The target is a DUF433 domain-containing protein from a Caldilineaceae bacterium.

Target sequence: MSIKPYKIIETAIGPMISESRTSVYDVLISQQEGEEFDSICVIHNLRPLQVRVALEYIEAHRAELEAELPGILARKAENERYHRAIAAERAQRPVVMTPARHAFYELLAKRREGNGPNGPYHPG

Starting minibinder: MSKLDEKFQILIEKKLDIQGEILNLLNEMKASKDPKKKEELKKEIEYLLDELKMPEDGPEPSEEIAKLLKEVEKLRKKIEKAAKKVFNQ

The predicted pose of the binder on its target:
Amino acid sequence: MSIKPYKIIETAIGPMISESRTSVYDVLISQQEGEEFDSICVIHNLRPLQVRVALEYIEAHRAELEAELPGILARKAENERYHRAIAAERAQRPVVMTPARHAFYELLAKRREGNGPNGPYHPG
Amino acid sequence: MSKLDEKFQILIEKKLDIQGEILNLLNEMKASKDPKKKEELKKEIEYLLDELKMPEDGPEPSEEIAKLLKEVEKLRKKIEKAAKKVFNQ
């Protein structure tokens, strides 16, 4: 554990977290959704030092970032629609059943048994 | 189940999807006769392989999640080896 090399890189598409493909806006969105520090690390597959640098940048530039966020969200929604059309074509392929995916499905099934099909909340 | 475990489940599913996509791209690369297409596929596979990597110093998962992450990592390493063999053909 040494002095961290991570920084925020200003790009044409906004501030980006170094050594990642994650923008500062991605972290800001998670923060606004109420996600805690550790959750942000997991959600974005980031090292704690990367998240810390992003959070420091957000605190220093919050007004600017929040002002730009609606435009960022609109762009992300448009890109998601485009990519969803491509993903729908790919989704026609069967899921590749690997040992890791089998283990994942076994975990989900085990947790469903503990909570029941509807869980503690009863829709009907 | 903890909120952190829920985030790990989402991350794991994303990585499993990426692993499946890499396997499909490797098959496409092996079937292609076009060197330009092969190079494009190689770059895409390299991008996805990098996205599969996990931070070494990330938050500690529950024991149940940790076992699953170990299985995911085993497959990642196998895929990386398979990709290197295809790249060298």

Every structure and outcome here is a computed prediction, and no affinity has been measured.

The first candidate, Q19L/N27D, is favored by the calculation. In the binder's first helix, Gln19 only grazed the target's Ala100, whereas Leu19 rests against its Phe104. Asn27 had no stable partner, but Asp27 forms a salt bridge with target Arg101 and a hydrogen bond to the Val96 backbone. The pose shifts, bringing binder Leu23 against target Ala100 and Arg101. Either swap could be responsible, and both enter the working design.

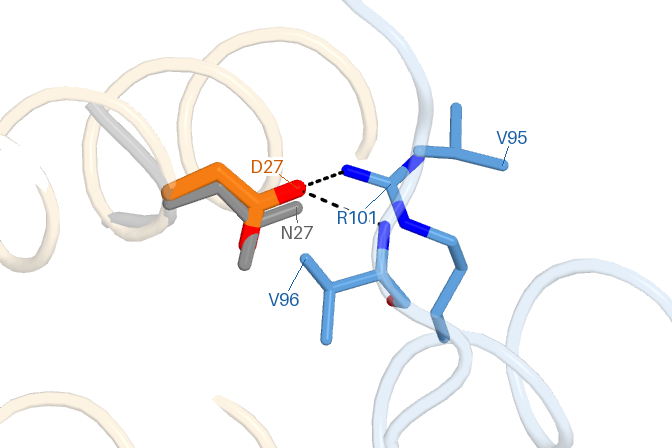
N27D near target Val95, Val96 and Arg101, with the old binder laid onto the new pose, the old side chain gray, the new one orange and target residues blue. Each close-up shows one of several predicted models, with close polar atoms joined by dashes; the discussion ignores those that don't recur across predictions.

K7R/K53Y/D57Y/L75Y is strongly disfavored. Binder positions 7 and 53 keep their contacts, but Tyr57 cannot make the loop aspartate's salt bridge with target Arg47. In the third helix, Tyr75 loses leucine's contact with target Phe104. Both losses are plausible causes.

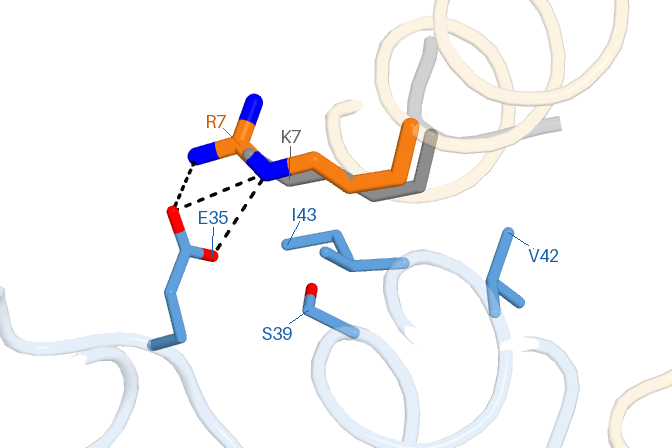
K7R beside target Glu35, Ser39, Val42 and Ile43.

The calculation disfavors L23T/L75A. Binder Leu23 lay against the target's Ala100, Arg101 and Phe104, and Leu75 against its Ala103, Phe104 and Leu107. The smaller replacements give up nearly all of this, and the pose moves. This largely hydrophobic face seems to need enough nonpolar bulk to cover it.

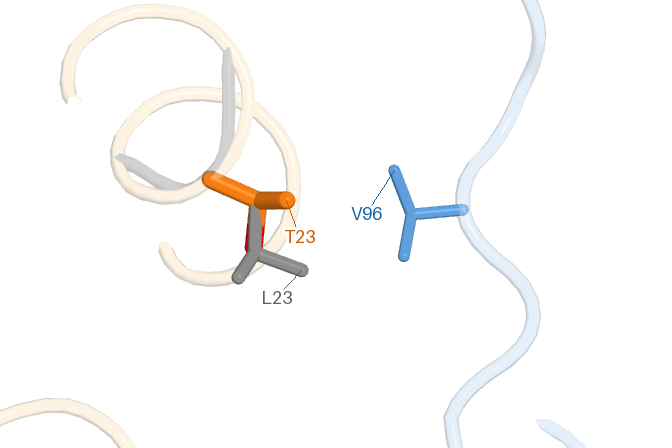
L23T near target Val96, with the old binder laid onto the new pose.

F8Y/E28K/L41K/K78R is disfavored by a wide margin. Binder Glu28 paired with target Arg90, so Lys28 replaces attraction with likely repulsion. Tyr8 still meets target Val42, Lys41 finds no partner, and Arg78 loses contact with target Ala100. The charge reversal is an obvious suspect, though it is not tested alone.

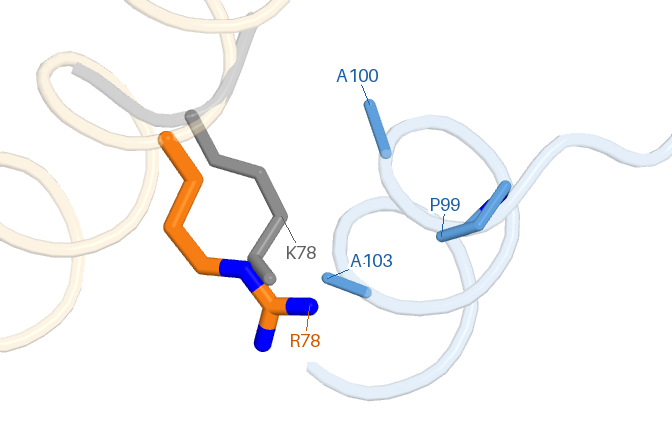
K78R beside target Pro99, Ala100 and Ala103.

Next, L16F/L19H/A31L/E44R is heavily disfavored. The more polar His19 loses leucine's hold on target Phe104. In a shifted pose, binder Phe16 trades target Leu107 for Ala100 and Arg101, while binder Leu23 loses its contacts with that pair. Positions 31 and 44 have no stable partners before or after, so disruption around the target's Phe104 may explain the result.

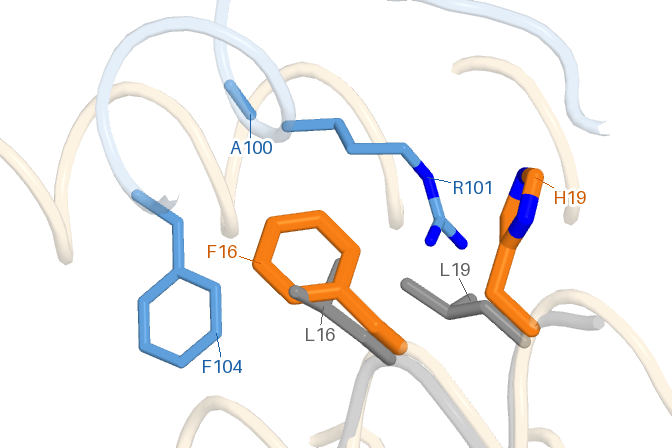
L16F and L19H with target Ala100, Arg101 and Phe104, the old binder laid onto the new pose.

With E71N/L75F, the calculation again prefers the working design. Neutral, shorter Asn71 loses glutamate's salt bridge to target Lys110 and most of its contact with Leu107. Binder Phe75 reaches the same residues as leucine did, making the lost charge pair the more visible cost.

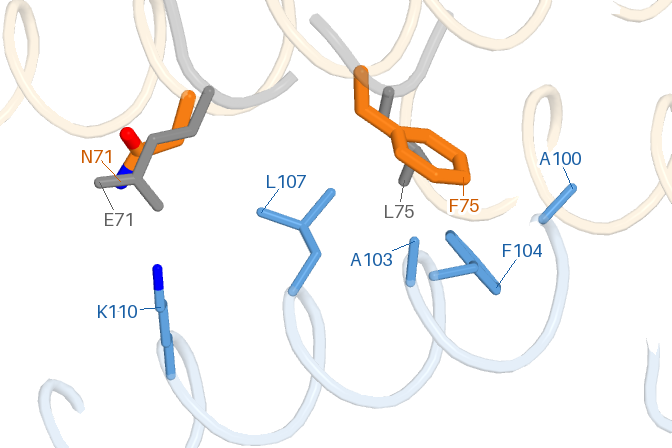
E71N and L75F with target Ala100, Ala103, Phe104, Leu107 and Lys110.

L25R/E28F is disfavored. Both first-helix positions engaged target Arg90, Leu25 through nonpolar contact and Glu28 through a salt bridge. Neither replacement keeps a stable contact. An arginine offers a greasy stem and a positive tip, and the original pair appears to suit both.

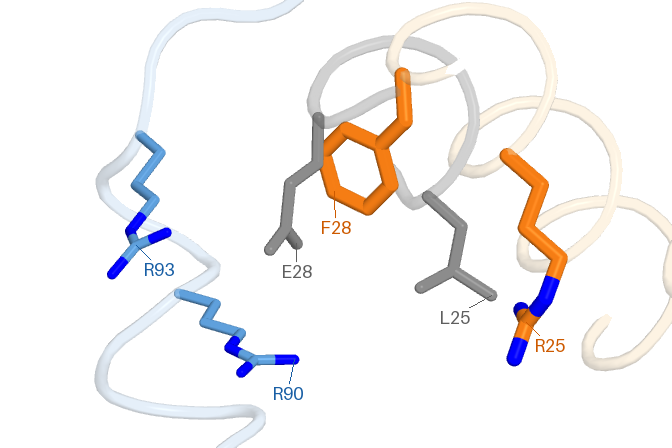
L25R and E28F near target Arg90 and Arg93.

K53R/V72T leaves the prediction essentially unchanged and is not kept. Binder position 53 reaches target Asn45 through a backbone hydrogen bond, which arginine preserves. Position 72 only brushes target Leu107, whether it is valine or threonine.

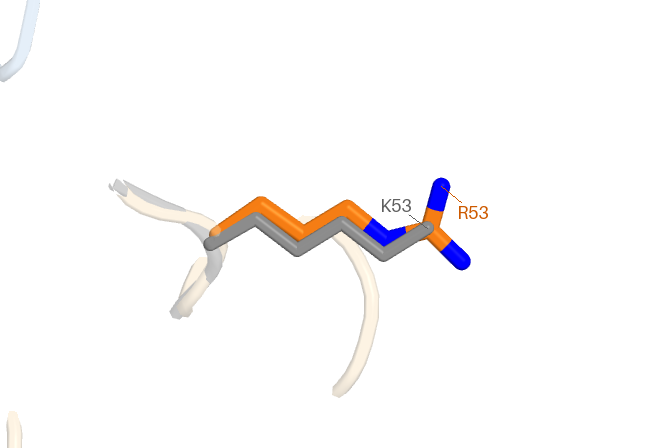
K53R, with no target residue close enough to be drawn.

The calculation strongly disfavors F8L/L41F/E51A/E71L. Leu71 still touches target Leu107 but cannot pair with Lys110. Binder Leu8 stays against target Val42 with a smaller side chain, and Phe41 has no partner. Ala51 gains a backbone hydrogen bond to target Asn45, evidently too little to compensate.

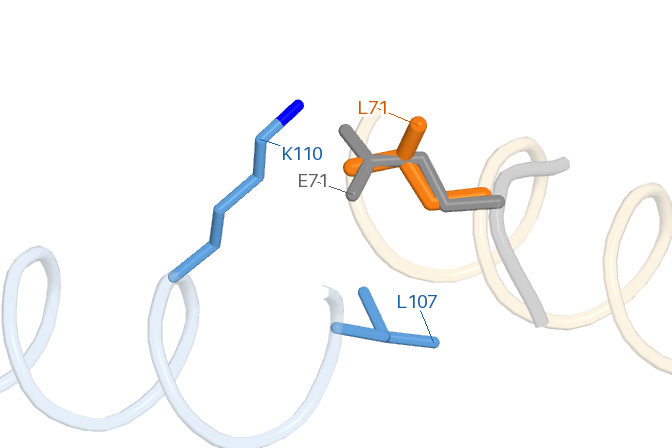
E71L beside target Leu107 and Lys110.

F8L/Y47F is also sharply disfavored. In the second helix, Phe47 still lies against target Arg21 but loses the hydrogen bond seen with tyrosine. Leu8 again retains contact with target Val42. These modest changes hardly explain so large a drop, although every candidate so far that replaces binder Phe8 fares very poorly.

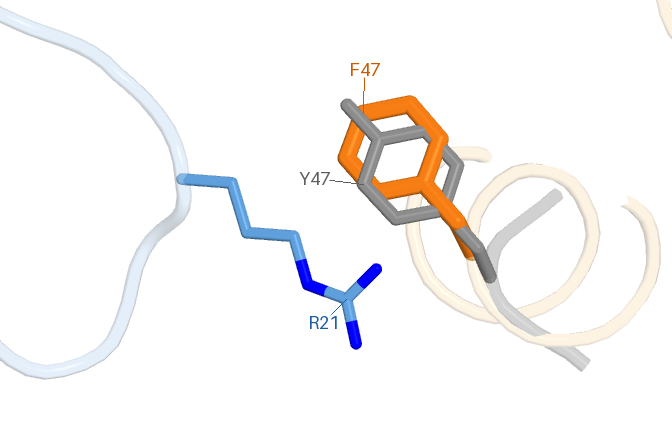
Y47F beside target Arg21.

For L4I/Q9L/L25I/M54V, the calculation is strongly unfavorable. The binder's new isoleucines preserve the leucines' contacts, and position 54 stays marginal. Leu9 exchanges glutamine's hydrogen bond to target Arg111 for nonpolar contact with Phe104 and Arg111. Losing that polar partner may be costly.

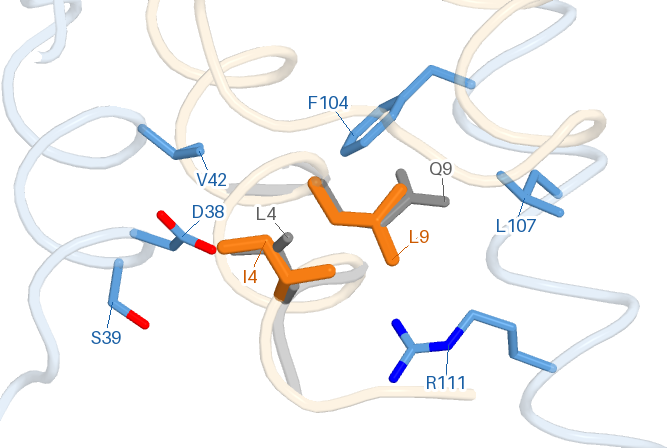
L4I and Q9L with target Asp38, Val42, Phe104 and Arg111, the old binder laid onto the new pose.

M1P/L4I/L25I/E51D is favored by the calculation. Binder Glu51 only skimmed target Asn45, while the shorter Asp51 forms a salt bridge with Arg21, a plausible source of the gain. Pro1 makes no stable contact, Ile4 stays against target Asp38 and Val42, and Ile25 against Arg90. Elsewhere, binder Glu56 gains a salt bridge to target Arg47. All four swaps join the working design. Since the isoleucines are tolerated here, Q9L or M54V probably caused the previous drop.

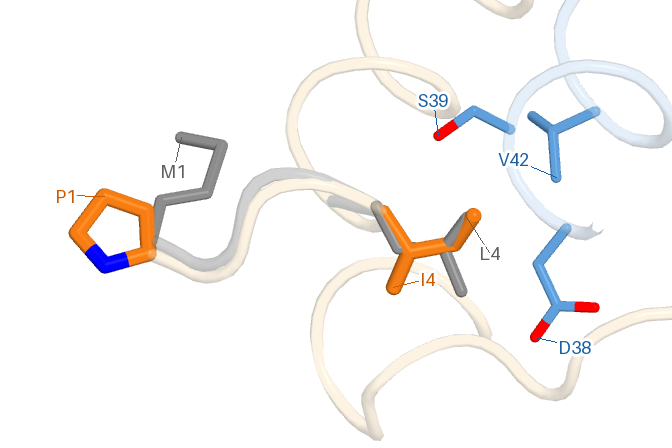
M1P and L4I near target Asp38, Ser39 and Val42.

K15H/Y47A makes no appreciable difference and is set aside. Binder position 15 remains at the fringe of target Asn45. Ala47 gives up the hydrogen bond and most of tyrosine's contact with target Arg21. The tyrosine thus seems dispensable in this background, which casts more suspicion on F8L in the earlier F8L/Y47F pair.

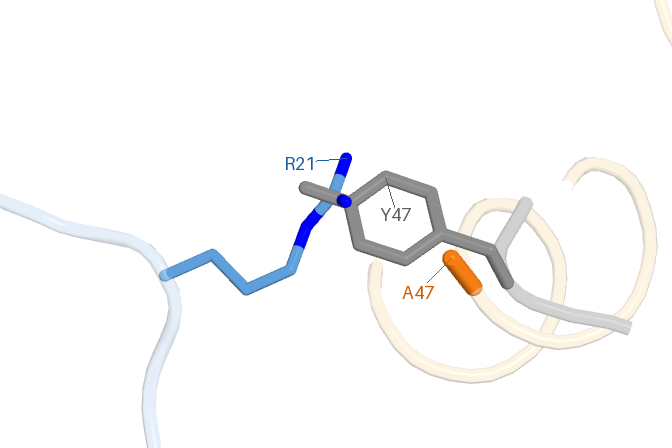
Y47A near target Arg21.

The calculation disfavors L19F/D27V/D51E/M54L. Binder Phe19 loses contact with target Phe104, so being hydrophobic is apparently not enough. Val27 touches target Arg93 but forfeits the Arg101 salt bridge, and the longer Glu51 loses the bridge to Arg21 despite keeping its charge. Position 54 stays marginal and the pose shifts, leaving no single cause clear.

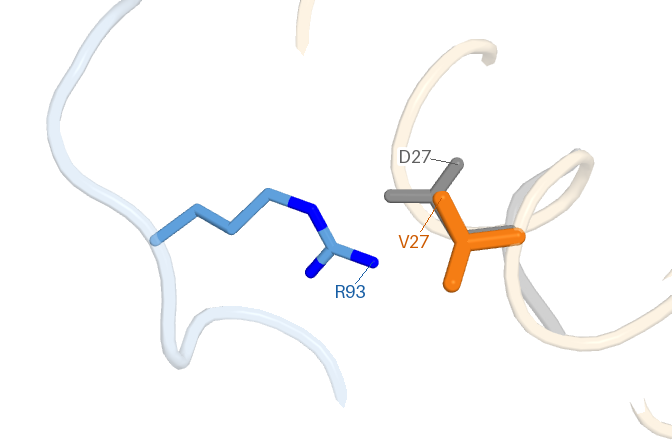
D27V near target Arg93, with the old binder laid onto the new pose.

I4M/E28M/L41A/D51S is disfavored too. Binder Met4 keeps isoleucine's contacts, and position 41 had little to lose at the interface. Met28 touches target Arg90 without pairing with its charge, while Ser51 trades the Arg21 salt bridge for a backbone hydrogen bond to target Asn45. Removing acids from these arginines probably accounts for the decline.

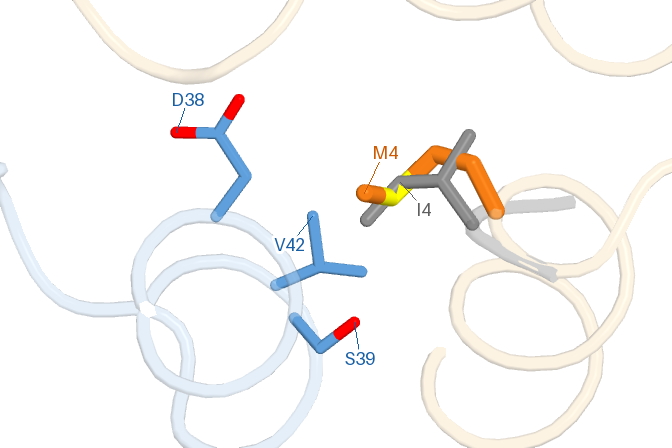
I4M beside target Asp38, Ser39 and Val42.

E44D/D50S/P55E/I79Q is strongly disfavored, and the calculation cannot place this binder reliably, so its contacts are unknown. In the working design, Glu44 pairs with target Arg90, Asp50 pairs with Arg21, and Ile79 just reaches Ala100. Binder Pro55 sits against target Asn45, Leu46 and Arg47. Replacing a rigid proline could loosen the loop, and the altered acids could add to the damage.

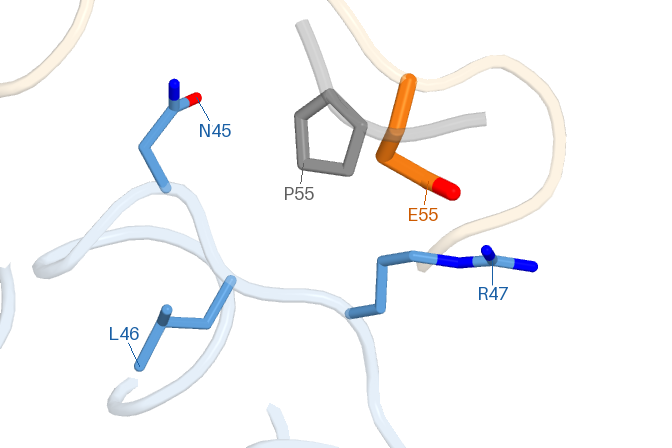
P55E with target Asn45, Leu46 and Arg47, the variant laid onto the working design's pose.

The calculation is indifferent to E6Q/K7L, which is not adopted. Binder position 6 has no stable partner either way. Leu7 keeps lysine's contacts with target Ser39, Val42 and Ile43 but drops the salt bridge to Glu35. Binder Lys3 takes over that bridge, perhaps offsetting the loss.

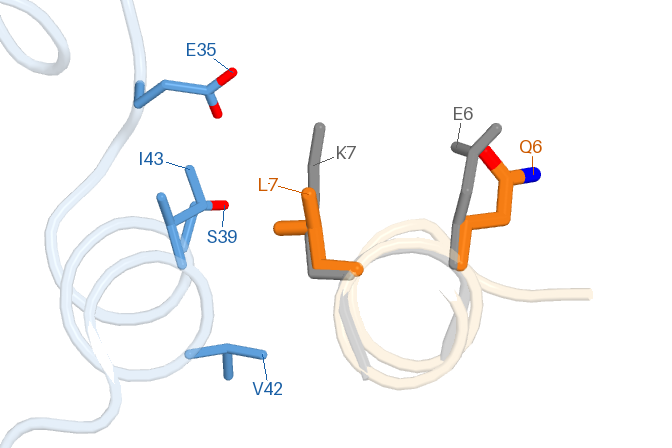
E6Q and K7L near target Glu35, Ser39, Val42 and Ile43.

K15F/E56S comes out about level with the working design and is not kept. Even as phenylalanine, binder position 15 only grazes target Asn45. Ser56 loses glutamate's salt bridge to target Arg47, but neighboring binder Asp57 gains contact with that arginine and may compensate.

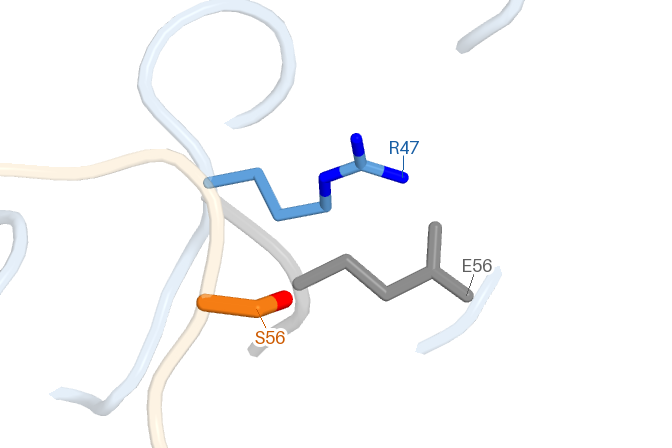
E56S near target Arg47.

The best design overall carries M1P/L4I/Q19L/L25I/N27D/E51D. The calculation favors it strongly over the start and predicts its interface with confidence.

Final sequence: PSKIDEKFQILIEKKLDILGEILNILDEMKASKDPKKKEELKKEIEYLLDDLKMPEDGPEPSEEIAKLLKEVEKLRKKIEKAAKKVFNQ

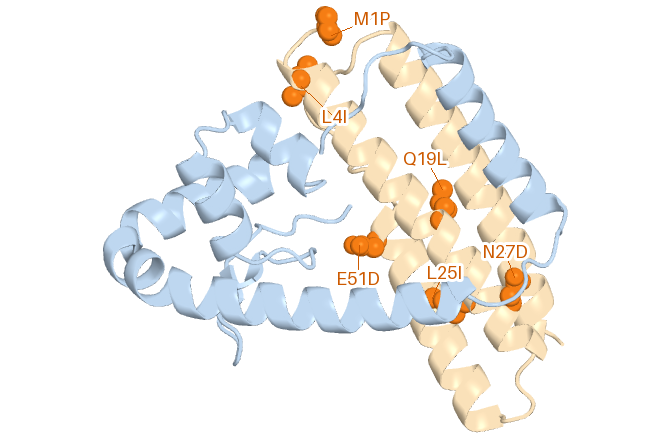
The whole final complex, with the target pale blue, the binder pale orange and side chains that differ from the start shown as orange spheres.

Most swaps were tested in groups, so the preferences of single positions are inferences. The predictions favor a binder that covers two nonpolar patches. Around the target's Phe104 and Leu107, they favor leucines at binder positions 16, 19, 23 and 75. Around the target's Val42, they favor keeping binder Phe8, supported by Ile4, Leu11 and Pro59, with Pro55 against the adjoining target loop.

Around these patches, the predictions favor acids facing the target's positive charges: binder Asp27 for Arg101, Glu28 for Arg90, Asp50 and Asp51 for Arg21, Asp57 for Arg47, and Glu71 for Lys110. Reach seems to matter as well as charge, since aspartate at position 51 makes a bridge that glutamate does not. Binder Gln9 supplies a polar partner for target Arg111.

Binder positions 6, 7, 15, 47, 53, 56 and 72 accept at least some swaps with little predicted effect. The changes to avoid are neutralizing or reversing the key acids, replacing Phe8 or Pro55, and exchanging the central leucines for smaller, polar or aromatic side chains.